Student: The target is an HTH luxR-type domain-containing protein from Cytophagales.

Target sequence: MHTLNNLSPQEKKILQLISLGFKSKQIAEKLFISTHTVKNHKSNICIKLNFKTTAELNFYAFSNAALLQDLGGADTYLSG

Starting antibody Fv, numbered sequentially along each chain: VH: EVKLVESGPELKKPGETVKISCKASGFTYTAYVMNWVKQAPGKGLKWMGWIFSVTGKPTYADDFKGRFAFSLETSASTAYLQINNLKNEDTATYFCARLDLDDPFDFYWGQGTTLTVSS VL: DIVMTQAPATLSVTPGDRVSLSCRASQSIYKELYWYQQKSHESPRLLLKYASTLESGIPSRFSGSGSGSDFTLTINSVEPEDVGMYYCQNFYKSPATFGGGTKLEIK

The two are predicted to dock like this:
Amino acid sequence: MHTLNNLSPQEKKILQLISLGFKSKQIAEKLFISTHTVKNHKSNICIKLNFKTTAELNFYAFSNAALLQDLGGADTYLSG
Amino acid sequence: EVKLVESGPELKKPGETVKISCKASGFTYTAYVMNWVKQAPGKGLKWMGWIFSVTGKPTYADDFKGRFAFSLETSASTAYLQINNLKNEDTATYFCARLDLDDPFDFYWGQGTTLTVSS
Amino acid sequence: DIVMTQAPATLSVTPGDRVSLSCRASQSIYKELYWYQQKSHESPRLLLKYASTLESGIPSRFSGSGSGSDFTLTINSVEPEDVGMYYCQNFYKSPATFGGGTKLEIK
Repeated sequence: MHTLNNLSPQEKKILQLISLGFKSKQIAEKLFISTHTVKNHKSNICIKLNFKTTAELNFYAFSNAALLQDLGGADTYLSG
Repeated sequence: EVKLVESGPELKKPGETVKISCKASGFTYTAYVMNWVKQAPGKGLKWMGWIFSVTGKPTYADDFKGRFAFSLETSASTAYLQINNLKNEDTATYFCARLDLDDPFDFYWGQGTTLTVSS
Repeated sequence: DIVMTQAPATLSVTPGDRVSLSCRASQSIYKELYWYQQKSHESPRLLLKYASTLESGIPSRFSGSGSGSDFTLTINSVEPEDVGMYYCQNFYKSPATFGGGTKLEIK
């Protein structure tokens, strides 16, 4: 079982946005950061959750949407 | 252009086995989830489960645990649905539906395979 | 399992009408809802993802709204080609259940 407690607040926001189908550029725009920074965060999330690929990250985010909506005030991120 | 082409219609008797194929072409992204969906004649859509392309790990809805098996042949870009010990209630159209795991996530549907199981 | 309930079962309309199709979830699914169109003798086609995001290539007369447990598919001005079945699907948690469908037909 992967624990989400090891993720930073920004990493949690990014994971929620992936579950909603946003691309790295859209995530960067929503969070007011560079696309490069988003990709670095994705890489760090993969390391922390022990994923080898971004595909595993995307699958996890999609298949665990219920869990991810509870991270750090889901309504704020869903509107954003 | 992307498309999913399923194998042709099947006519079977109870107790037999069928293997339905779903061949993908034109996709540039290789990470996906293949969903299988059953539609009995005159009925709605019923989710059977999915298989993750990266791990080959299937997940089955409760009603489809046991006699149903999902598999992949990645070298042929083909997903399979196998149904063992066929029953009359297996008569249906079976769709493959591919969810690409790129940004954003999109669904693509096969044309369906009609299976008729009768004595 | 999350039960998805669609209403009405059948909707008979005149071309040009604005119509709304309802989809209700038995518990909150936030925005993890997909809408599909299935024309007679065809496979389903994705119309909307995440409740309100229009799929590329789908006419702008289709729109979606709602979050939580109540969702609506709206067709602003129905065209004869819109005849068919409309299904919603939850992708919030397994099993990814479909609604029972709404049949749209022209008078």

Tutor: All structures and binding effects here come from computation rather than measurement.

Student: Does heavy-chain F52H lose affinity for the target?

Tutor: Yes, predicted affinity drops. Phe52 in CDR-H2 packs against target Glu56 and Phe59. Smaller, more polar histidine may suit that aromatic neighbor less well, but this candidate has no reliable pose to confirm it.

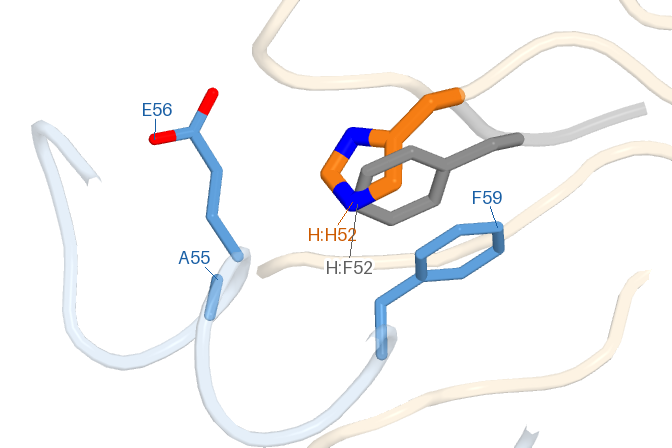
Heavy-chain F52H beside target Ala55, Glu56 and Phe59, with old side chains gray, new ones orange and target residues blue. The close-ups each come from a single predicted structure, whose polar contacts are dashed; the text follows the consensus of the predictions, so the two can differ.

Student: I need a binder at least as good as the incumbent. Does heavy-chain V33A + light-chain Y34W clear that bar?

Tutor: No, it is predicted to fall short. Binder Val33 rests on target Phe59, while binder Tyr34 grazes target Phe62. One shrinks and the other grows, but the resulting pose is too uncertain to blame either.

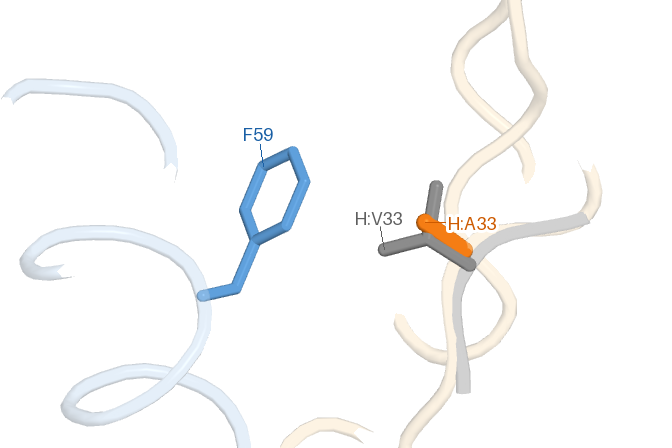
Heavy-chain V33A near target Phe59, with the variant laid onto the earlier pose.

Student: Is light-chain E32V a stronger binder than the incumbent, or a weaker one?

Tutor: Stronger, by prediction, so it becomes the incumbent. Glu32 in CDR-L1 lies against target Ala65; valine instead brushes target Leu20, and light-chain Tyr92 gains target Gln69. Removing a charge from these nonpolar surroundings probably helps.

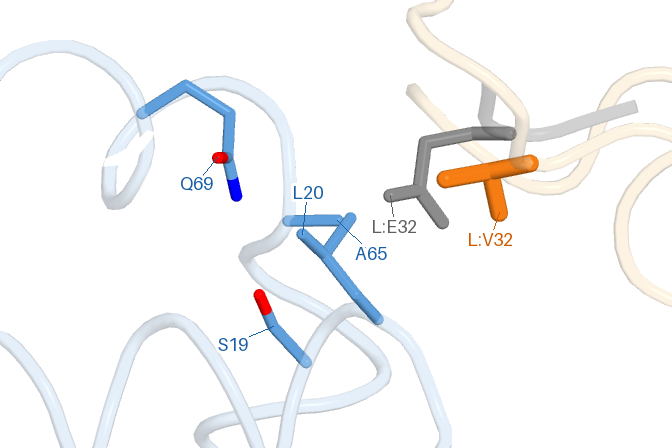
Light-chain E32V near target Leu20, Ala65 and Gln69.

Student: Does light-chain K31R cost affinity?

Tutor: No, it gains predicted affinity and is carried forward. Lysine packs on target Phe22. Arginine keeps that contact, adds target Leu20 and hydrogen-bonds to the backbone of Leu20 and Gly21, plausibly because its guanidinium offers more donors. Light-chain Val32 also settles against Leu20.

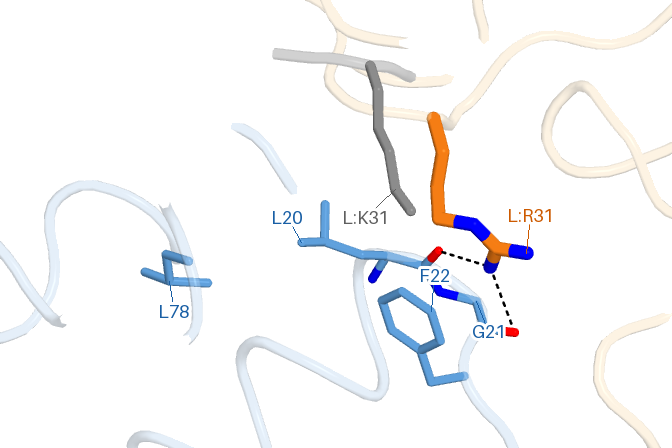
Light-chain K31R near target Leu20, Gly21 and Phe22.

Student: Is light-chain Y50V at least as good as the incumbent?

Tutor: Yes, a predicted match, so the incumbent stays. Tyr50 in CDR-L2 covers target Leu20 and Gly21, which valine only skims. Light-chain Tyr92 picks up Leu20, perhaps compensating.

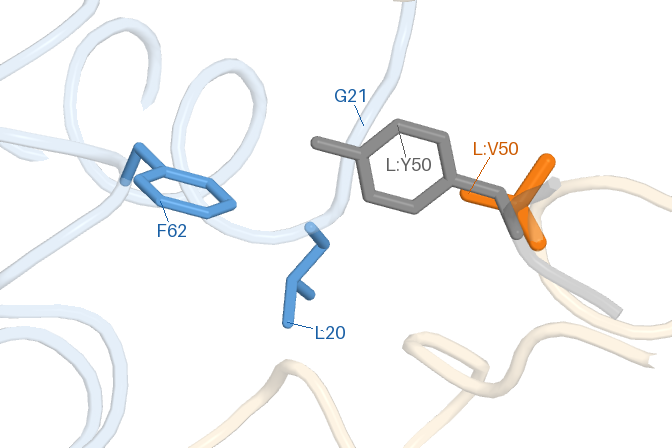
Light-chain Y50V near target Leu20, Gly21 and Phe62.

Student: Which describes heavy-chain P104G + light-chain S94Y, stronger or weaker?

Tutor: Far stronger in the prediction, and both swaps are kept. In CDR-H3, glycine gives up proline's contact with target Lys23. In CDR-L3, serine has no lasting contact, whereas tyrosine packs on target Ser63 and hydrogen-bonds to the Phe62 backbone. Light-chain Arg31 loses its bond to target Gly21. Loop flexibility or added reach could explain the gain.

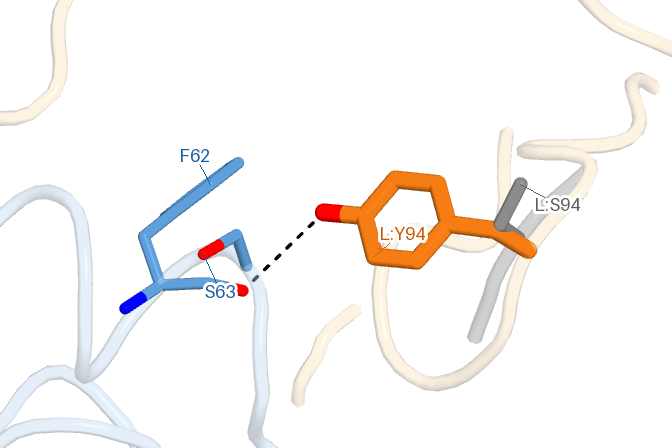
Light-chain S94Y near target Phe62 and Ser63.

Student: Does light-chain Y30R + F91Y lose affinity?

Tutor: Yes, the predicted loss is large. Arginine keeps Tyr30's contacts with target Leu20 and Gln69 and adds a salt bridge to target Asp75. Binder residue 91 still meets target Phe62, but light-chain Tyr94 loses both its contacts. Either swap could be responsible.

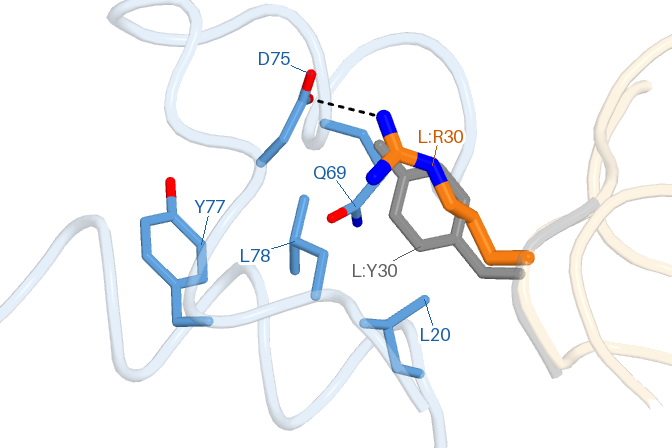
Light-chain Y30R near target Leu20, Gln69 and Asp75.

Student: Does heavy-chain V54P + light-chain F91Y measure up to the incumbent?

Tutor: No, its modelled binding is weaker. Proline drops Val54's contact with target Glu56, while Tyr91 meets target Phe62 as phenylalanine does. The lost CDR-H2 packing may matter, or the added hydroxyl may fit poorly.

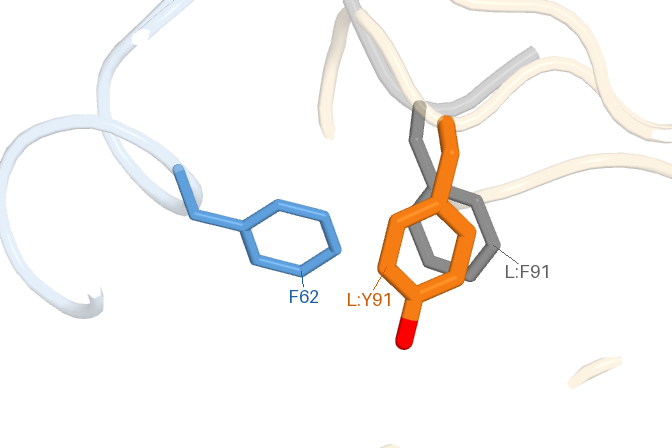
Light-chain F91Y beside target Phe62.

Student: Is heavy-chain L99I + light-chain T53M stronger or weaker?

Tutor: Weaker, as computed. Isoleucine packs on target Phe62 like leucine, and methionine grazes target Gly21 and Lys23 where threonine has no stable contact. Heavy-chain Val54 and Leu101 lose target Glu56 and Ala55, respectively. Altered branching might disturb CDR-H3, but neither swap is isolated.

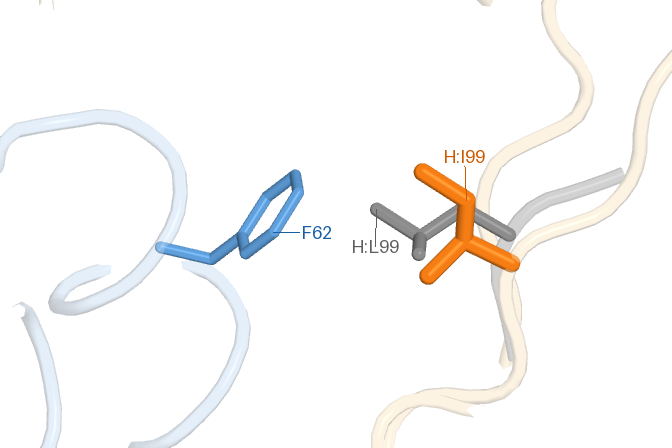
Heavy-chain L99I beside target Phe62.

Student: Does heavy-chain A31G + light-chain F91Y give up affinity?

Tutor: Yes, predicted affinity falls. Glycine, like alanine, hardly reaches target Ala55. Tyr91 leaves target Phe62, as does heavy-chain Trp50, and CDR-L3 loses hydrogen bonds to target Phe62 and Ala66, though heavy-chain Phe52 and Leu101 gain contacts. F91Y recurs in weaker candidates, making it suspect, but it never appears alone.

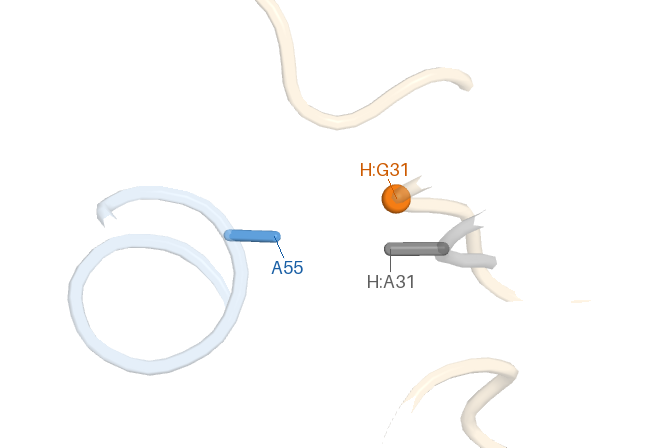
Heavy-chain A31G near target Ala55.

Student: Does heavy-chain V33Y clear the incumbent's bar?

Tutor: No, it is predicted to fall far short. Tyrosine still touches target Phe59, but the pose shifts. Heavy-chain Trp50 loses target Phe59 and Ser63, and heavy-chain Phe52 loses Glu56, while CDR-H3 gains polar contacts with target Lys23 and Ser24. The ring seems too bulky for valine's space.

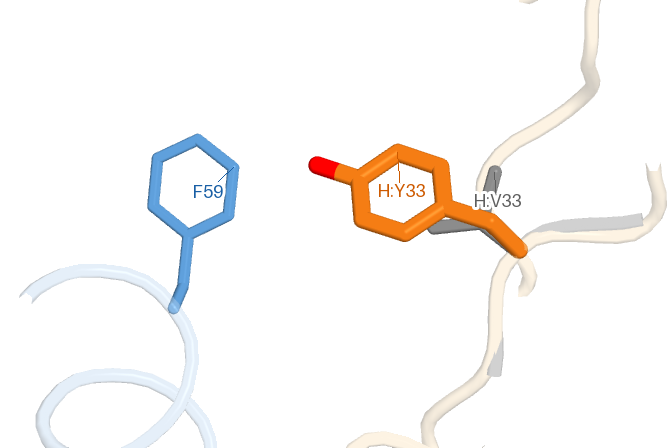
Heavy-chain V33Y near target Phe59, with the old binder laid onto the new pose.

Student: Is heavy-chain D102E stronger or weaker?

Tutor: Neither; predicted binding is equivalent, and the incumbent stays. Aspartate only brushes target Asn58, and glutamate makes no persistent contact. The charge is conserved at a seemingly peripheral position.

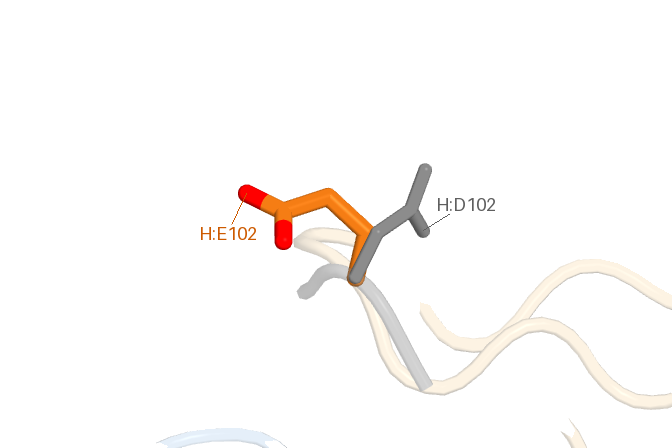
Heavy-chain D102E, with no target residue close enough to draw.

Student: Does light-chain Y92F lose affinity?

Tutor: No, predicted affinity is preserved, though the swap is not adopted. Both rings pack on target Ala65, Ala66 and Gln69, and the backbone hydrogen bond to Ala66 remains. The hydroxyl appears dispensable.

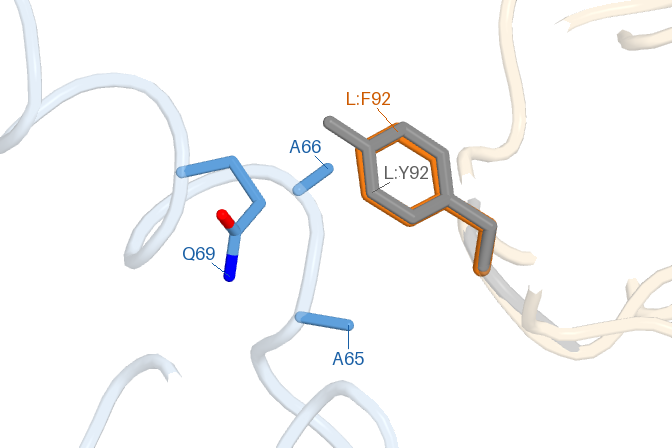
Light-chain Y92F near target Ala65, Ala66 and Gln69.

Student: Is light-chain R31K at least as good as the incumbent?

Tutor: No, the prediction puts it behind. Lysine retains packing on target Leu20 and Phe22 but loses the Leu20 backbone bond, and light-chain Tyr94 loses its bond to target Phe62. This reversal supports arginine's hydrogen bonding mattering beyond its charge.

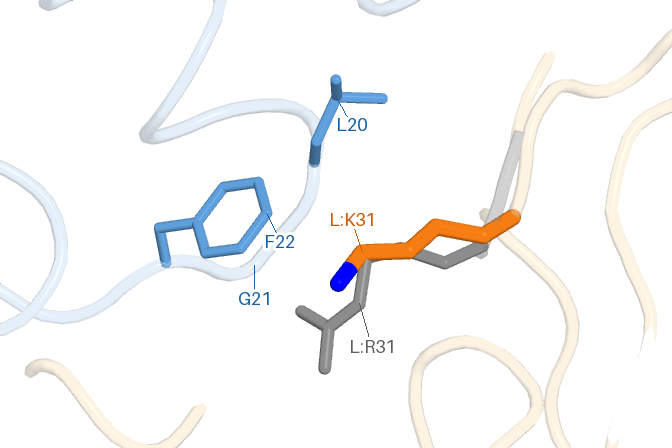
Light-chain R31K near target Leu20, Gly21 and Phe22.

Student: Is light-chain Y30K stronger or weaker?

Tutor: Weaker, by prediction. Tyrosine spans target Leu20 and Gln69, while lysine holds only Leu20. Together with the Y30R candidate, this suggests a broad ring suits the spot better than a flexible cation.

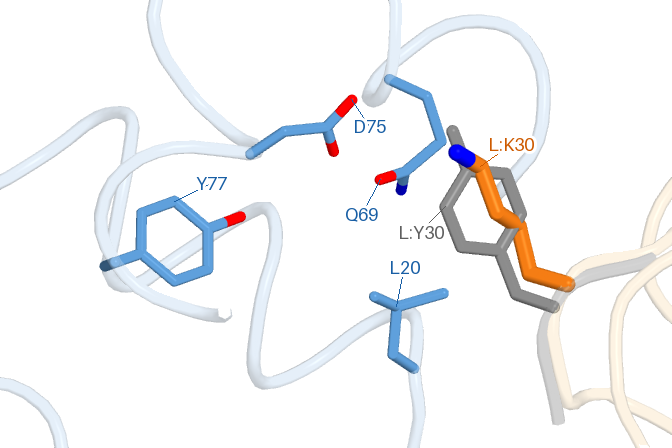
Light-chain Y30K near target Leu20, Gln69 and Asp75.

Student: Does heavy-chain F52I + L99W lose affinity?

Tutor: Yes, a great deal in the model. Isoleucine keeps target Phe59 but loses Glu56. Tryptophan still meets target Phe62, yet light-chain Tyr92 loses its bond to target Ala66 and Tyr94 disengages. Crowding at binder position 99 is plausible, as is missing the ring at 52.

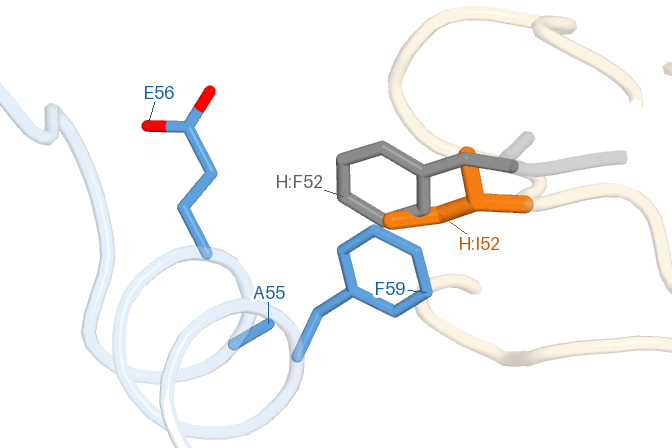
Heavy-chain F52I near target Ala55, Glu56 and Phe59.

Student: Does heavy-chain F105I match the incumbent?

Tutor: No, it falls short in predicted binding. Phe105 in CDR-H3 packs on target Asn58 and Phe62, and isoleucine holds neither. It probably lacks the ring's reach and flat surface.

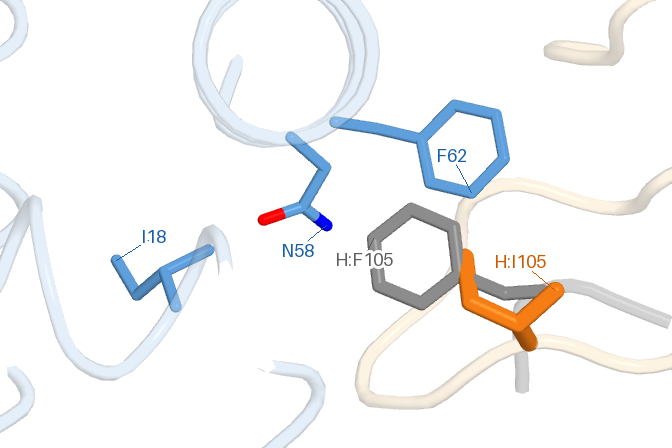
Heavy-chain F105I near target Ile18, Asn58 and Phe62.

Student: Is light-chain Y94I stronger or weaker?

Tutor: Neither; it is predicted to bind equivalently, so tyrosine stays. Isoleucine loses the packing on target Ser63 and the bond to Phe62, so the contacts don't explain the tie. Tyrosine's contacts therefore seem inessential, and heavy-chain P104G may account for part of the earlier gain.

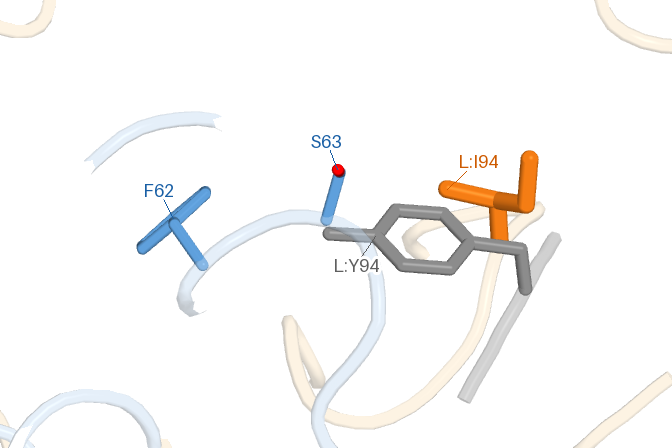
Light-chain Y94I near target Phe62 and Ser63.

Student: Which design is best overall?

Tutor: The one carrying heavy-chain P104G and light-chain K31R + E32V + S94Y. It is predicted to bind far better than the start, with a confidently modelled interface.

Final sequence: VH: EVKLVESGPELKKPGETVKISCKASGFTYTAYVMNWVKQAPGKGLKWMGWIFSVTGKPTYADDFKGRFAFSLETSASTAYLQINNLKNEDTATYFCARLDLDDGFDFYWGQGTTLTVSS VL: DIVMTQAPATLSVTPGDRVSLSCRASQSIYRVLYWYQQKSHESPRLLLKYASTLESGIPSRFSGSGSGSDFTLTINSVEPEDVGMYYCQNFYKYPATFGGGTKLEIK

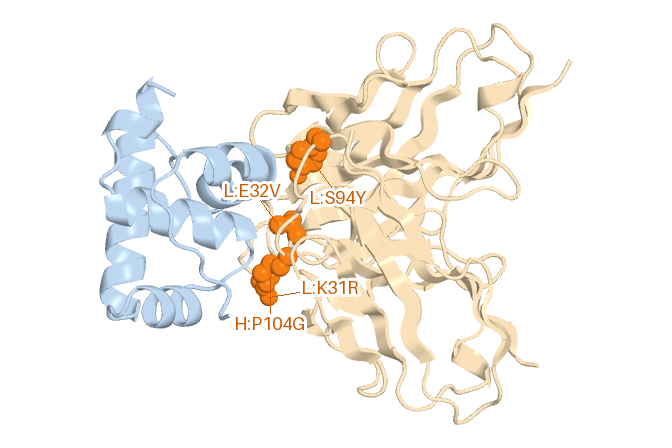
The final complex, with target pale blue, binder pale orange and changed side chains as orange spheres.

Student: What does this target want from a binder?

Tutor: The predictions favor snug hydrophobic packing around target Phe59 and Phe62. Heavy-chain Val33, Trp50, Phe52 and Leu101 surround Phe59, while heavy-chain Leu99 and Phe105 and light-chain Phe91 meet Phe62. Phenylalanine is preferred at heavy-chain 52 and 105, and a compact side chain at heavy-chain 33.

Around target Leu20, they favor light-chain Tyr30, Arg31 for backbone hydrogen bonding, and nonpolar Val32. Either tyrosine or phenylalanine at light-chain 92 covers target Ala65, Ala66 and Gln69. Heavy-chain Gly104 is favored alongside light-chain Tyr94 or Ile94, and light-chain 50 and heavy-chain 102 tolerate some change.

They disfavor bulk at heavy-chain 33 and lysine at light-chain 30 or 31. Less certainly, since these swaps only come paired, they disfavor replacing heavy-chain Leu99 or light-chain Phe91. A new salt bridge is no reason to accept poorer packing around the target's Phe59 and Phe62.